# A minibinder against a Patescibacteria nucleotidyl transferase domain

A loop histidine, just ahead of two helical leucines, is the landmark of this site on a polymerase nucleotidyl transferase domain-containing protein from the Patescibacteria group. All structures and binding changes here are computed predictions, not observations.

Target: MNSNLNQISPKIKEIKKKVVPILKEADVIRSSLFGSVVRGEATKDSDIDMLVELPKEKSLLDLVRLEHKLEEVLGKKVDLVTYNSIHPLLKGYIYRDELRIF

Starting 80-residue minibinder: LNIDLSKFSDADMRALAGGIILLKVIKDGKLGSATELEKFEYEKMADQIYDQLKIMKDNGMPVEEQNQLIEDAIMDAINN

The predicted pose of the binder on its target:
């Protein structure tokens, strides 16, 4: 029987199914979920927190366009954070609850 | 600096983030003269600061660490 319950919740599986095609189309190099959705504490009104790495030639405008497209598909606010923009003091808090998408 | 984000509403955090980027707008010499693309970029920079403030609040980050991050954001806006 599954002794490590909720390793991948149905909600996380649904999110991954919806976002992976969009992330791949946008040339995202790697991505993770973090925060309340990973902890199982998300509500219907909770934002979806995501880490993304874009290729170096992509701009801040590309990040905003990706964020809006993810919001459209998920029907929720999405907060995209890039791995290289994480303040050192936040790294522990973010990586503590990180769940790799790819 | 003596900020405690546990006492901030979402609107307060957005105002703080916007204020930090206003310093950058002034430093860049763009107050009242930014192009539409520049305004869009400044707004996204403010959103990124707001996102970090929200993460700090949601995780109950100690006040001294909150203030260090906010001070770093202010110094980056002024110096870059």

Each candidate alters the working design, meaning the best so far. Swapped residues belong to the binder, and the partners they touch belong to the target.

## Around the target's Leu89 and Tyr93

The first candidate combines K54N and E65I. Lys54 grazes Asp47, while Glu65 rests on Leu89 and hydrogen-bonds to Tyr93. Judged against the working design, its predicted hold is looser. No reliable pose emerges. Isoleucine cannot make that hydrogen bond, though either swap could be responsible.

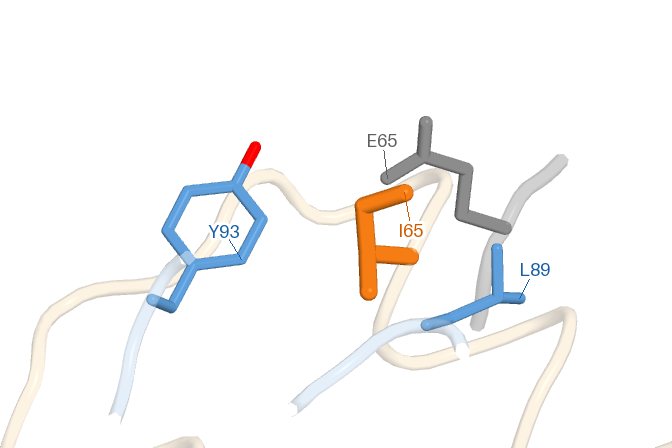
E65I beside Leu89 and Tyr93, with the old side chain gray, the new one orange and target residues blue. Each close-up shows one of several predicted models, with close polar atoms joined by dashes; the text follows the consensus of the predictions, so the two can differ.

Next come E65V and Q68W, replacing Glu65 and Gln68, which both lean on Leu89. The pair makes modelled binding weaker. The binder's placement is uncertain; a lost bond to Tyr93 or tryptophan's bulk may be the cause.

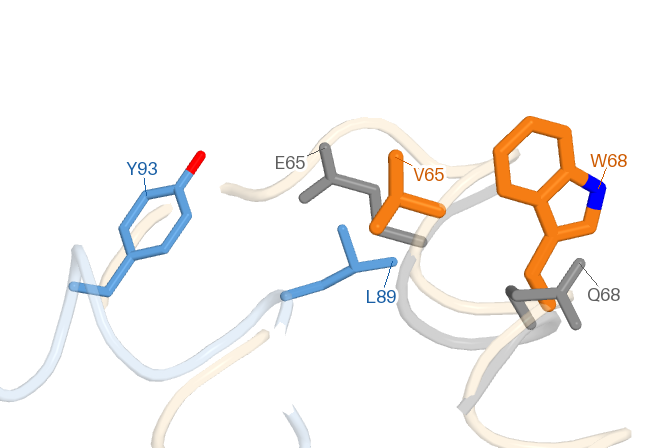
Q68W and E65V beside target Leu89 and Tyr93.

N59E and Q68T change Asn59, which lies against Tyr93 and hydrogen-bonds to Arg96, and Gln68 on Leu89. Should the binder carry both, its affinity is expected to fall. Glutamate might seem suited to arginine, but without a trustworthy pose the contacts offer no explanation.

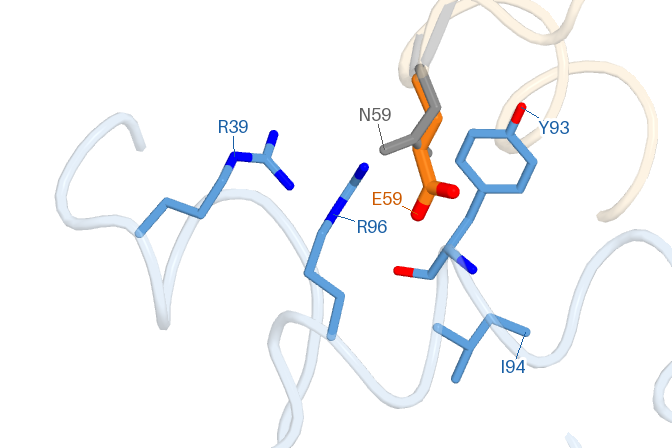
N59E, overlaid on the earlier pose, near target Tyr93 and Arg96.

## The target's Leu60 helix

K44N and L69S alter separate patches. Lys44 lies along Leu60, Leu63 and Val64 and forms a salt bridge with Glu67; Leu69 meets His87 and Leu90. Against the working design, this candidate likely loses on predicted binding. Its pose is unresolved, perhaps because small polar side chains cover both patches poorly.

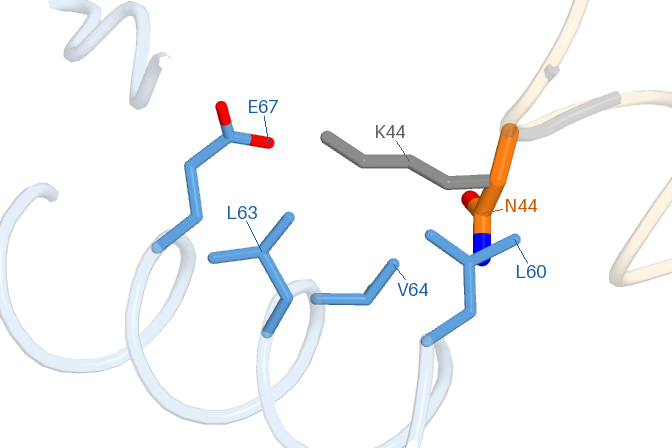
K44N, overlaid on the earlier pose, near target Leu60, Leu63, Val64 and Glu67.

Q48H, at a glutamine skimming Leu60 and Leu63, accompanies E65I, at the glutamate touching Leu89 and Tyr93. Computed binding probably deteriorates, and no clear pose results. Every Glu65 replacement so far has fared worse, suggesting its contacts help, although none is tested alone.

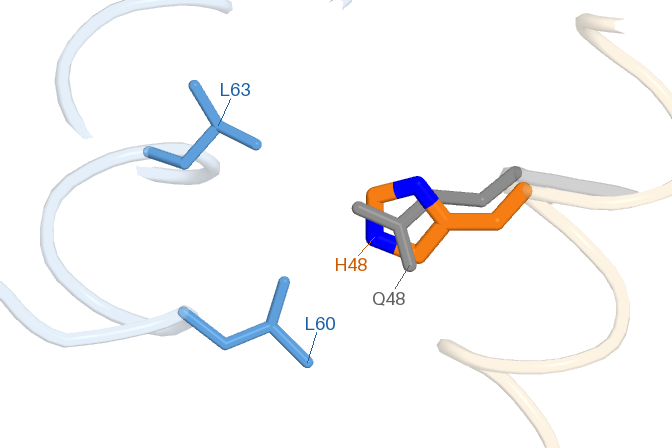
Q48H beside target Leu60 and Leu63.

F40L and M61A shrink Phe40, which sits on Leu61 and Val64, and the binder's loop residue Met61, which covers Leu89, Leu90 and Tyr93. The modelled bond is about as strong as in the working design, which stays unchanged. Leu40 only brushes its partners and Ala61 keeps just Tyr93, but binder Met56 now reaches Leu89, possibly compensating.

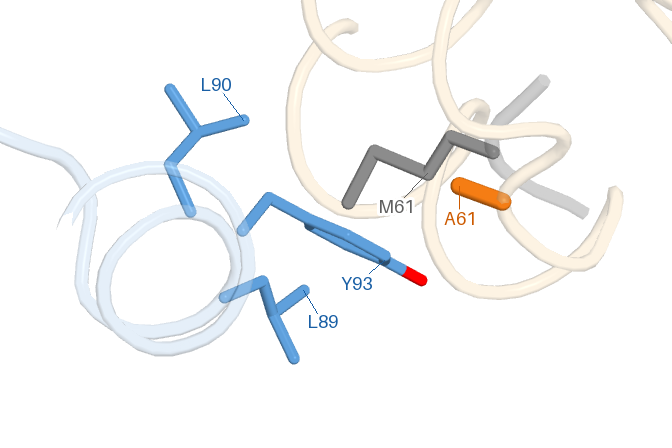
M61A beside target Leu89, Leu90 and Tyr93.

## From the target's Leu90 to Arg96

Q52L and N59I replace the amides of Gln52, against Leu90, and Asn59, against Tyr93 and Arg96. The predicted hold is looser than the working design's. No dependable pose appears; these hydrocarbon side chains may sacrifice hydrogen bonding that positions the binder's second helix.

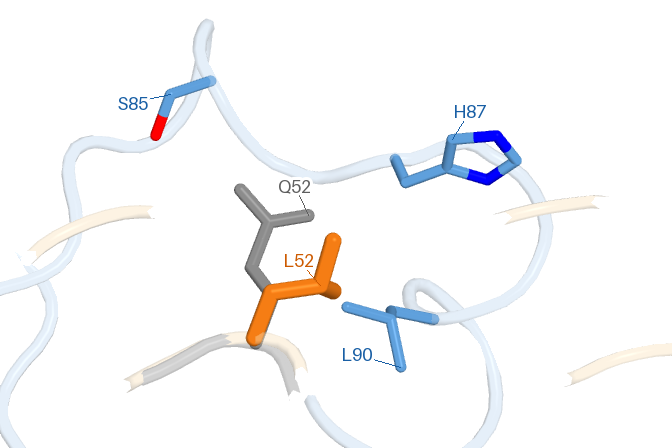
Q52L, overlaid on the earlier pose, near target Ser85, His87 and Leu90.

E41Q and N59T involve Glu41, which hardly reaches Leu60, and again Asn59, the partner of Arg96. Together they make computed binding weaker, leaving the pose unsettled. Glutamate, isoleucine and threonine all appear in losing candidates, so asparagine's particular geometry may matter at position 59.

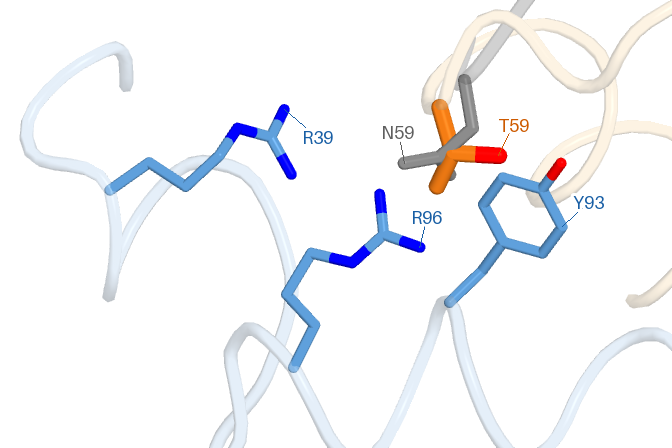
N59T near target Arg39, Tyr93 and Arg96.

## The target's Glu67 and Asp79

F40A trims the ring lying on Leu61 and Val64, while D51R reverses the charge of Asp51, which sits near Glu67 and against Asp79. With both swaps, affinity is predicted to rise greatly, and this becomes the working design. Ala40 barely reaches its partners, Arg51 only grazes Asp49 and Asp79, and binder Ile55 loses Phe34. New contacts therefore do not explain the gain. Relief of repulsion between acids plausibly does, though neither swap is isolated.

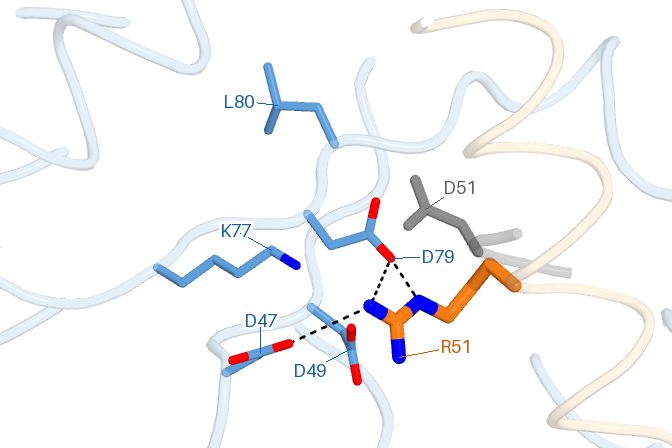
D51R near target Asp47, Asp49, Lys77 and Asp79.

## The target's His87 loop

I55Y and L69H put rings in place of Ile55, touching Ile94, and Leu69, touching His87 and Leu90. Against the new working design, they likely lose heavily on predicted binding. The binder cannot be placed reliably. Tyrosine may crowd the surface, or histidine may be too polar here.

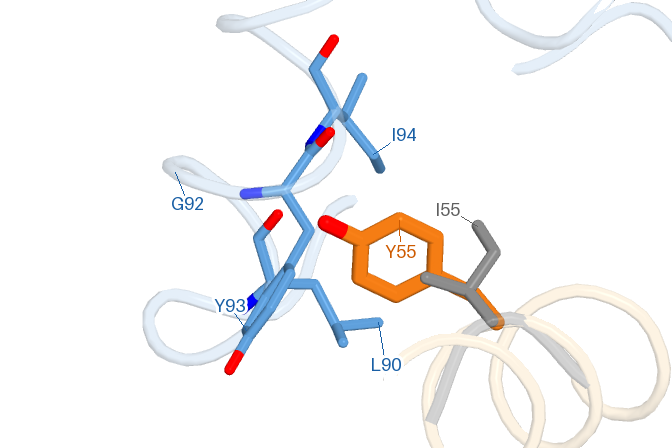
I55Y, overlaid on the earlier pose, near target Leu90, Tyr93 and Ile94.

Q52Y and L69Y follow. Gln52 now hydrogen-bonds to the backbone of Ser85 and His87 while touching Leu90; Leu69 still meets His87 and Leu90. Modelled binding probably deteriorates. Tyr69 keeps both partners, and Tyr52 contacts Val81 and Leu90 and bonds to Ser85's backbone, but not His87's. Binder Ile55 gains Leu90 as Met61 loses it. The missing backbone bond may outweigh the added packing.

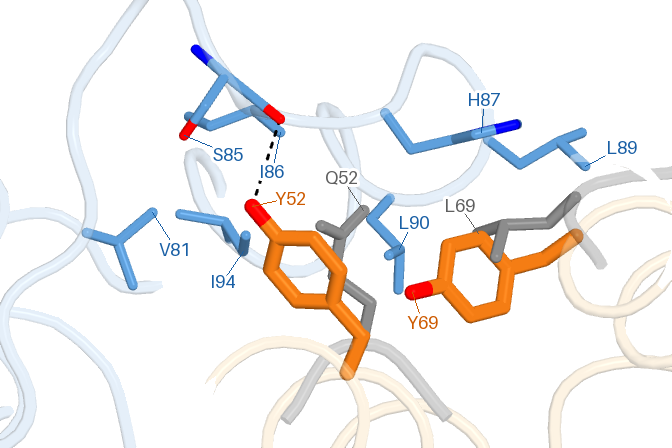
Q52Y and L69Y near target Val81, Ser85, His87 and Leu90.

L37E and Q52V change Leu37, which rests on Leu61, and the loop-binding Gln52. The predicted bond with the target is far weaker than in the working design, with no convincing pose. Valine's side chain cannot hydrogen-bond, and glutamate brings charge beside a leucine; either could hurt.

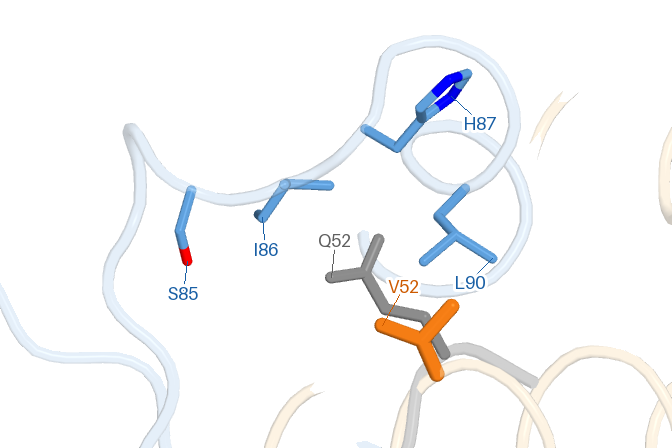
Q52V beside target Ser85, Ile86, His87 and Leu90.

## Between the target's Leu60, Leu80 and His87

K44A and L69F come next. Lys44 spans Leu60, Leu63 and Val64, pairs with Glu67 and now bonds to Leu80's backbone; Leu69 touches His87 and Leu90. Judged against the working design, the computed hold is firmer, and both swaps are kept. Ala44 retains only Leu60, and Phe69 only His87. However, binder Arg51 gains a salt bridge to Glu67, and both it and binder Gln48 bond to Leu80's backbone. They seem to inherit the lysine's polar roles, while phenylalanine may suit the histidine ring.

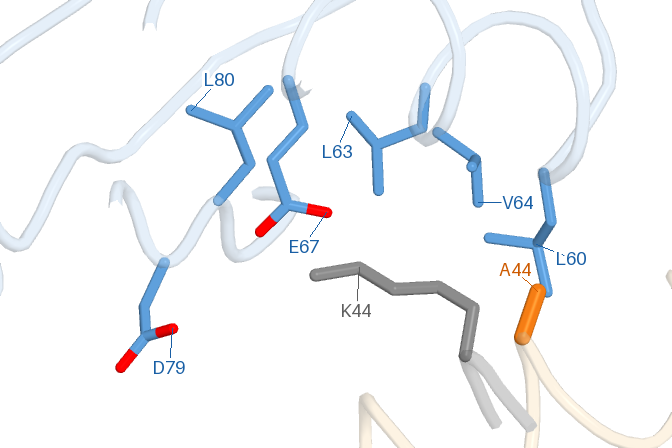
K44A near target Leu60, Glu67, Asp79 and Leu80.

Q52V and D72H replace Gln52 and Asp72, both hydrogen-bond partners of His87. They make predicted binding far weaker, and the pose is indeterminate. A second large loss involving Val52 points toward glutamine's backbone bonds, without clearing the accompanying swaps.

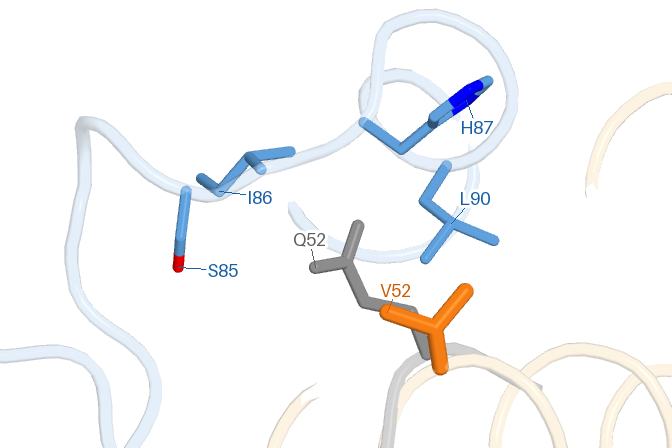
Q52V near target Ser85, His87 and Leu90.

Q52I and E65F alter the same glutamine and Glu65, which now touches only Leu89. Should the binder carry them, its affinity is expected to fall steeply. No credible pose forms, plausibly because isoleucine also leaves the loop's backbone without a partner.

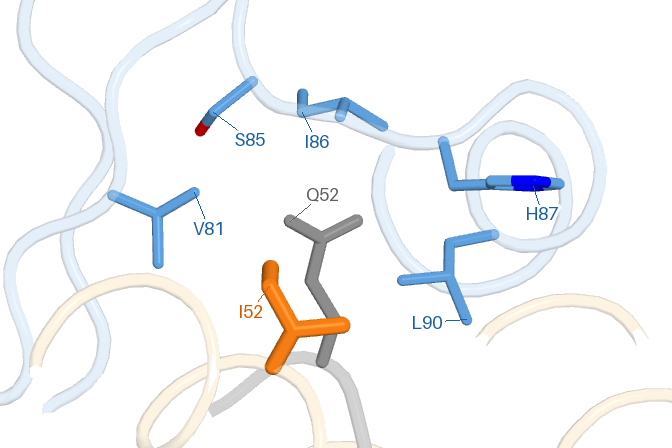
Q52I near target Val81, Ser85, His87 and Leu90.

Q48V and R51K change two residues bonded to Leu80's backbone. Gln48 also bonds to Ser85, while Arg51 pairs with Glu67 and Asp79 and lies against Asp79 and Val81. This candidate likely wins on predicted binding and becomes the working design. Val48 settles on Leu60, which binder Met45 releases. Lys51 keeps the Glu67 salt bridge and Leu80 backbone bond, resting against Asp79 and Leu80. Valine may cover the leucine better while lysine preserves the positive charge, but their contributions cannot be separated.

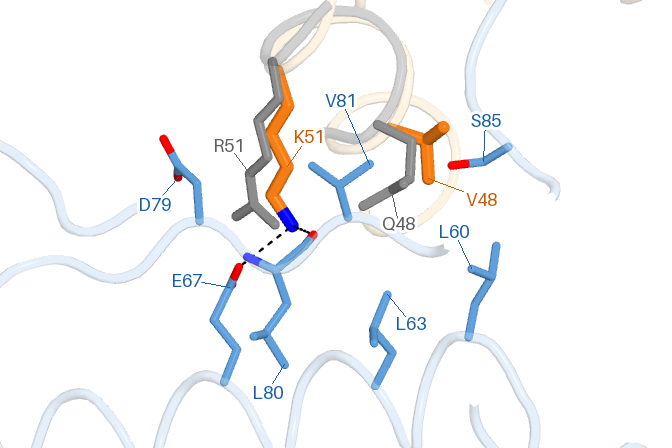
R51K and Q48V near target Leu60, Glu67, Asp79 and Leu80.

## The whole interface

That last candidate is the best overall, with far better predicted binding than the start. Its net swaps are F40A, K44A, Q48V, D51K and L69F.

Final design: LNIDLSKFSDADMRALAGGIILLKVIKDGKLGSATELEKAEYEAMADVIYKQLKIMKDNGMPVEEQNQFIEDAIMDAINN

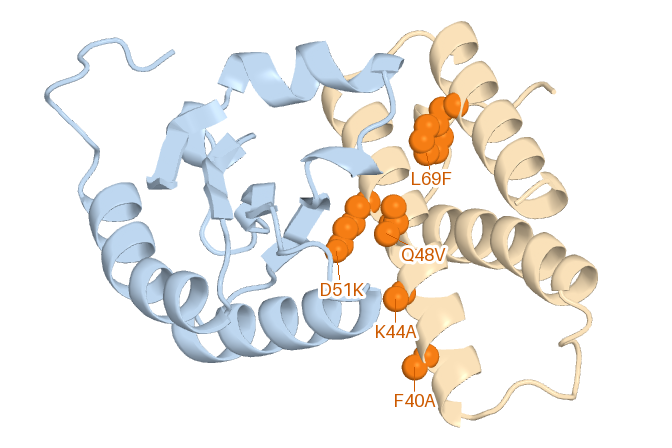
The final complex, with the target pale blue, the binder pale orange and side chains that differ from the start as orange spheres.

Because swaps come in pairs, advice on single positions is inference. The predictions favor positive charge facing the target's acids: binder Lys51 pairs with Glu67, and binder Lys54 with Asp47 and Asp79. They favor glutamine at binder position 52 for the backbone of Ser85 and His87, asparagine at 59 for Arg96, and keeping Asp72 for His87 and Glu65 and Gln68 beside Leu89.

Nonpolar binder residues supply much of the rest: Leu37, Ala44 and Val48 on the target's Leu60 and Leu61, Ile55, Met56 and Met61 around its Leu90, and Phe69 against its His87. Position 40 appears not to need bulk. The predictions discourage an acid at 51, hydrophobic or aromatic replacements at 52, tyrosine at 55 and polar side chains at 69.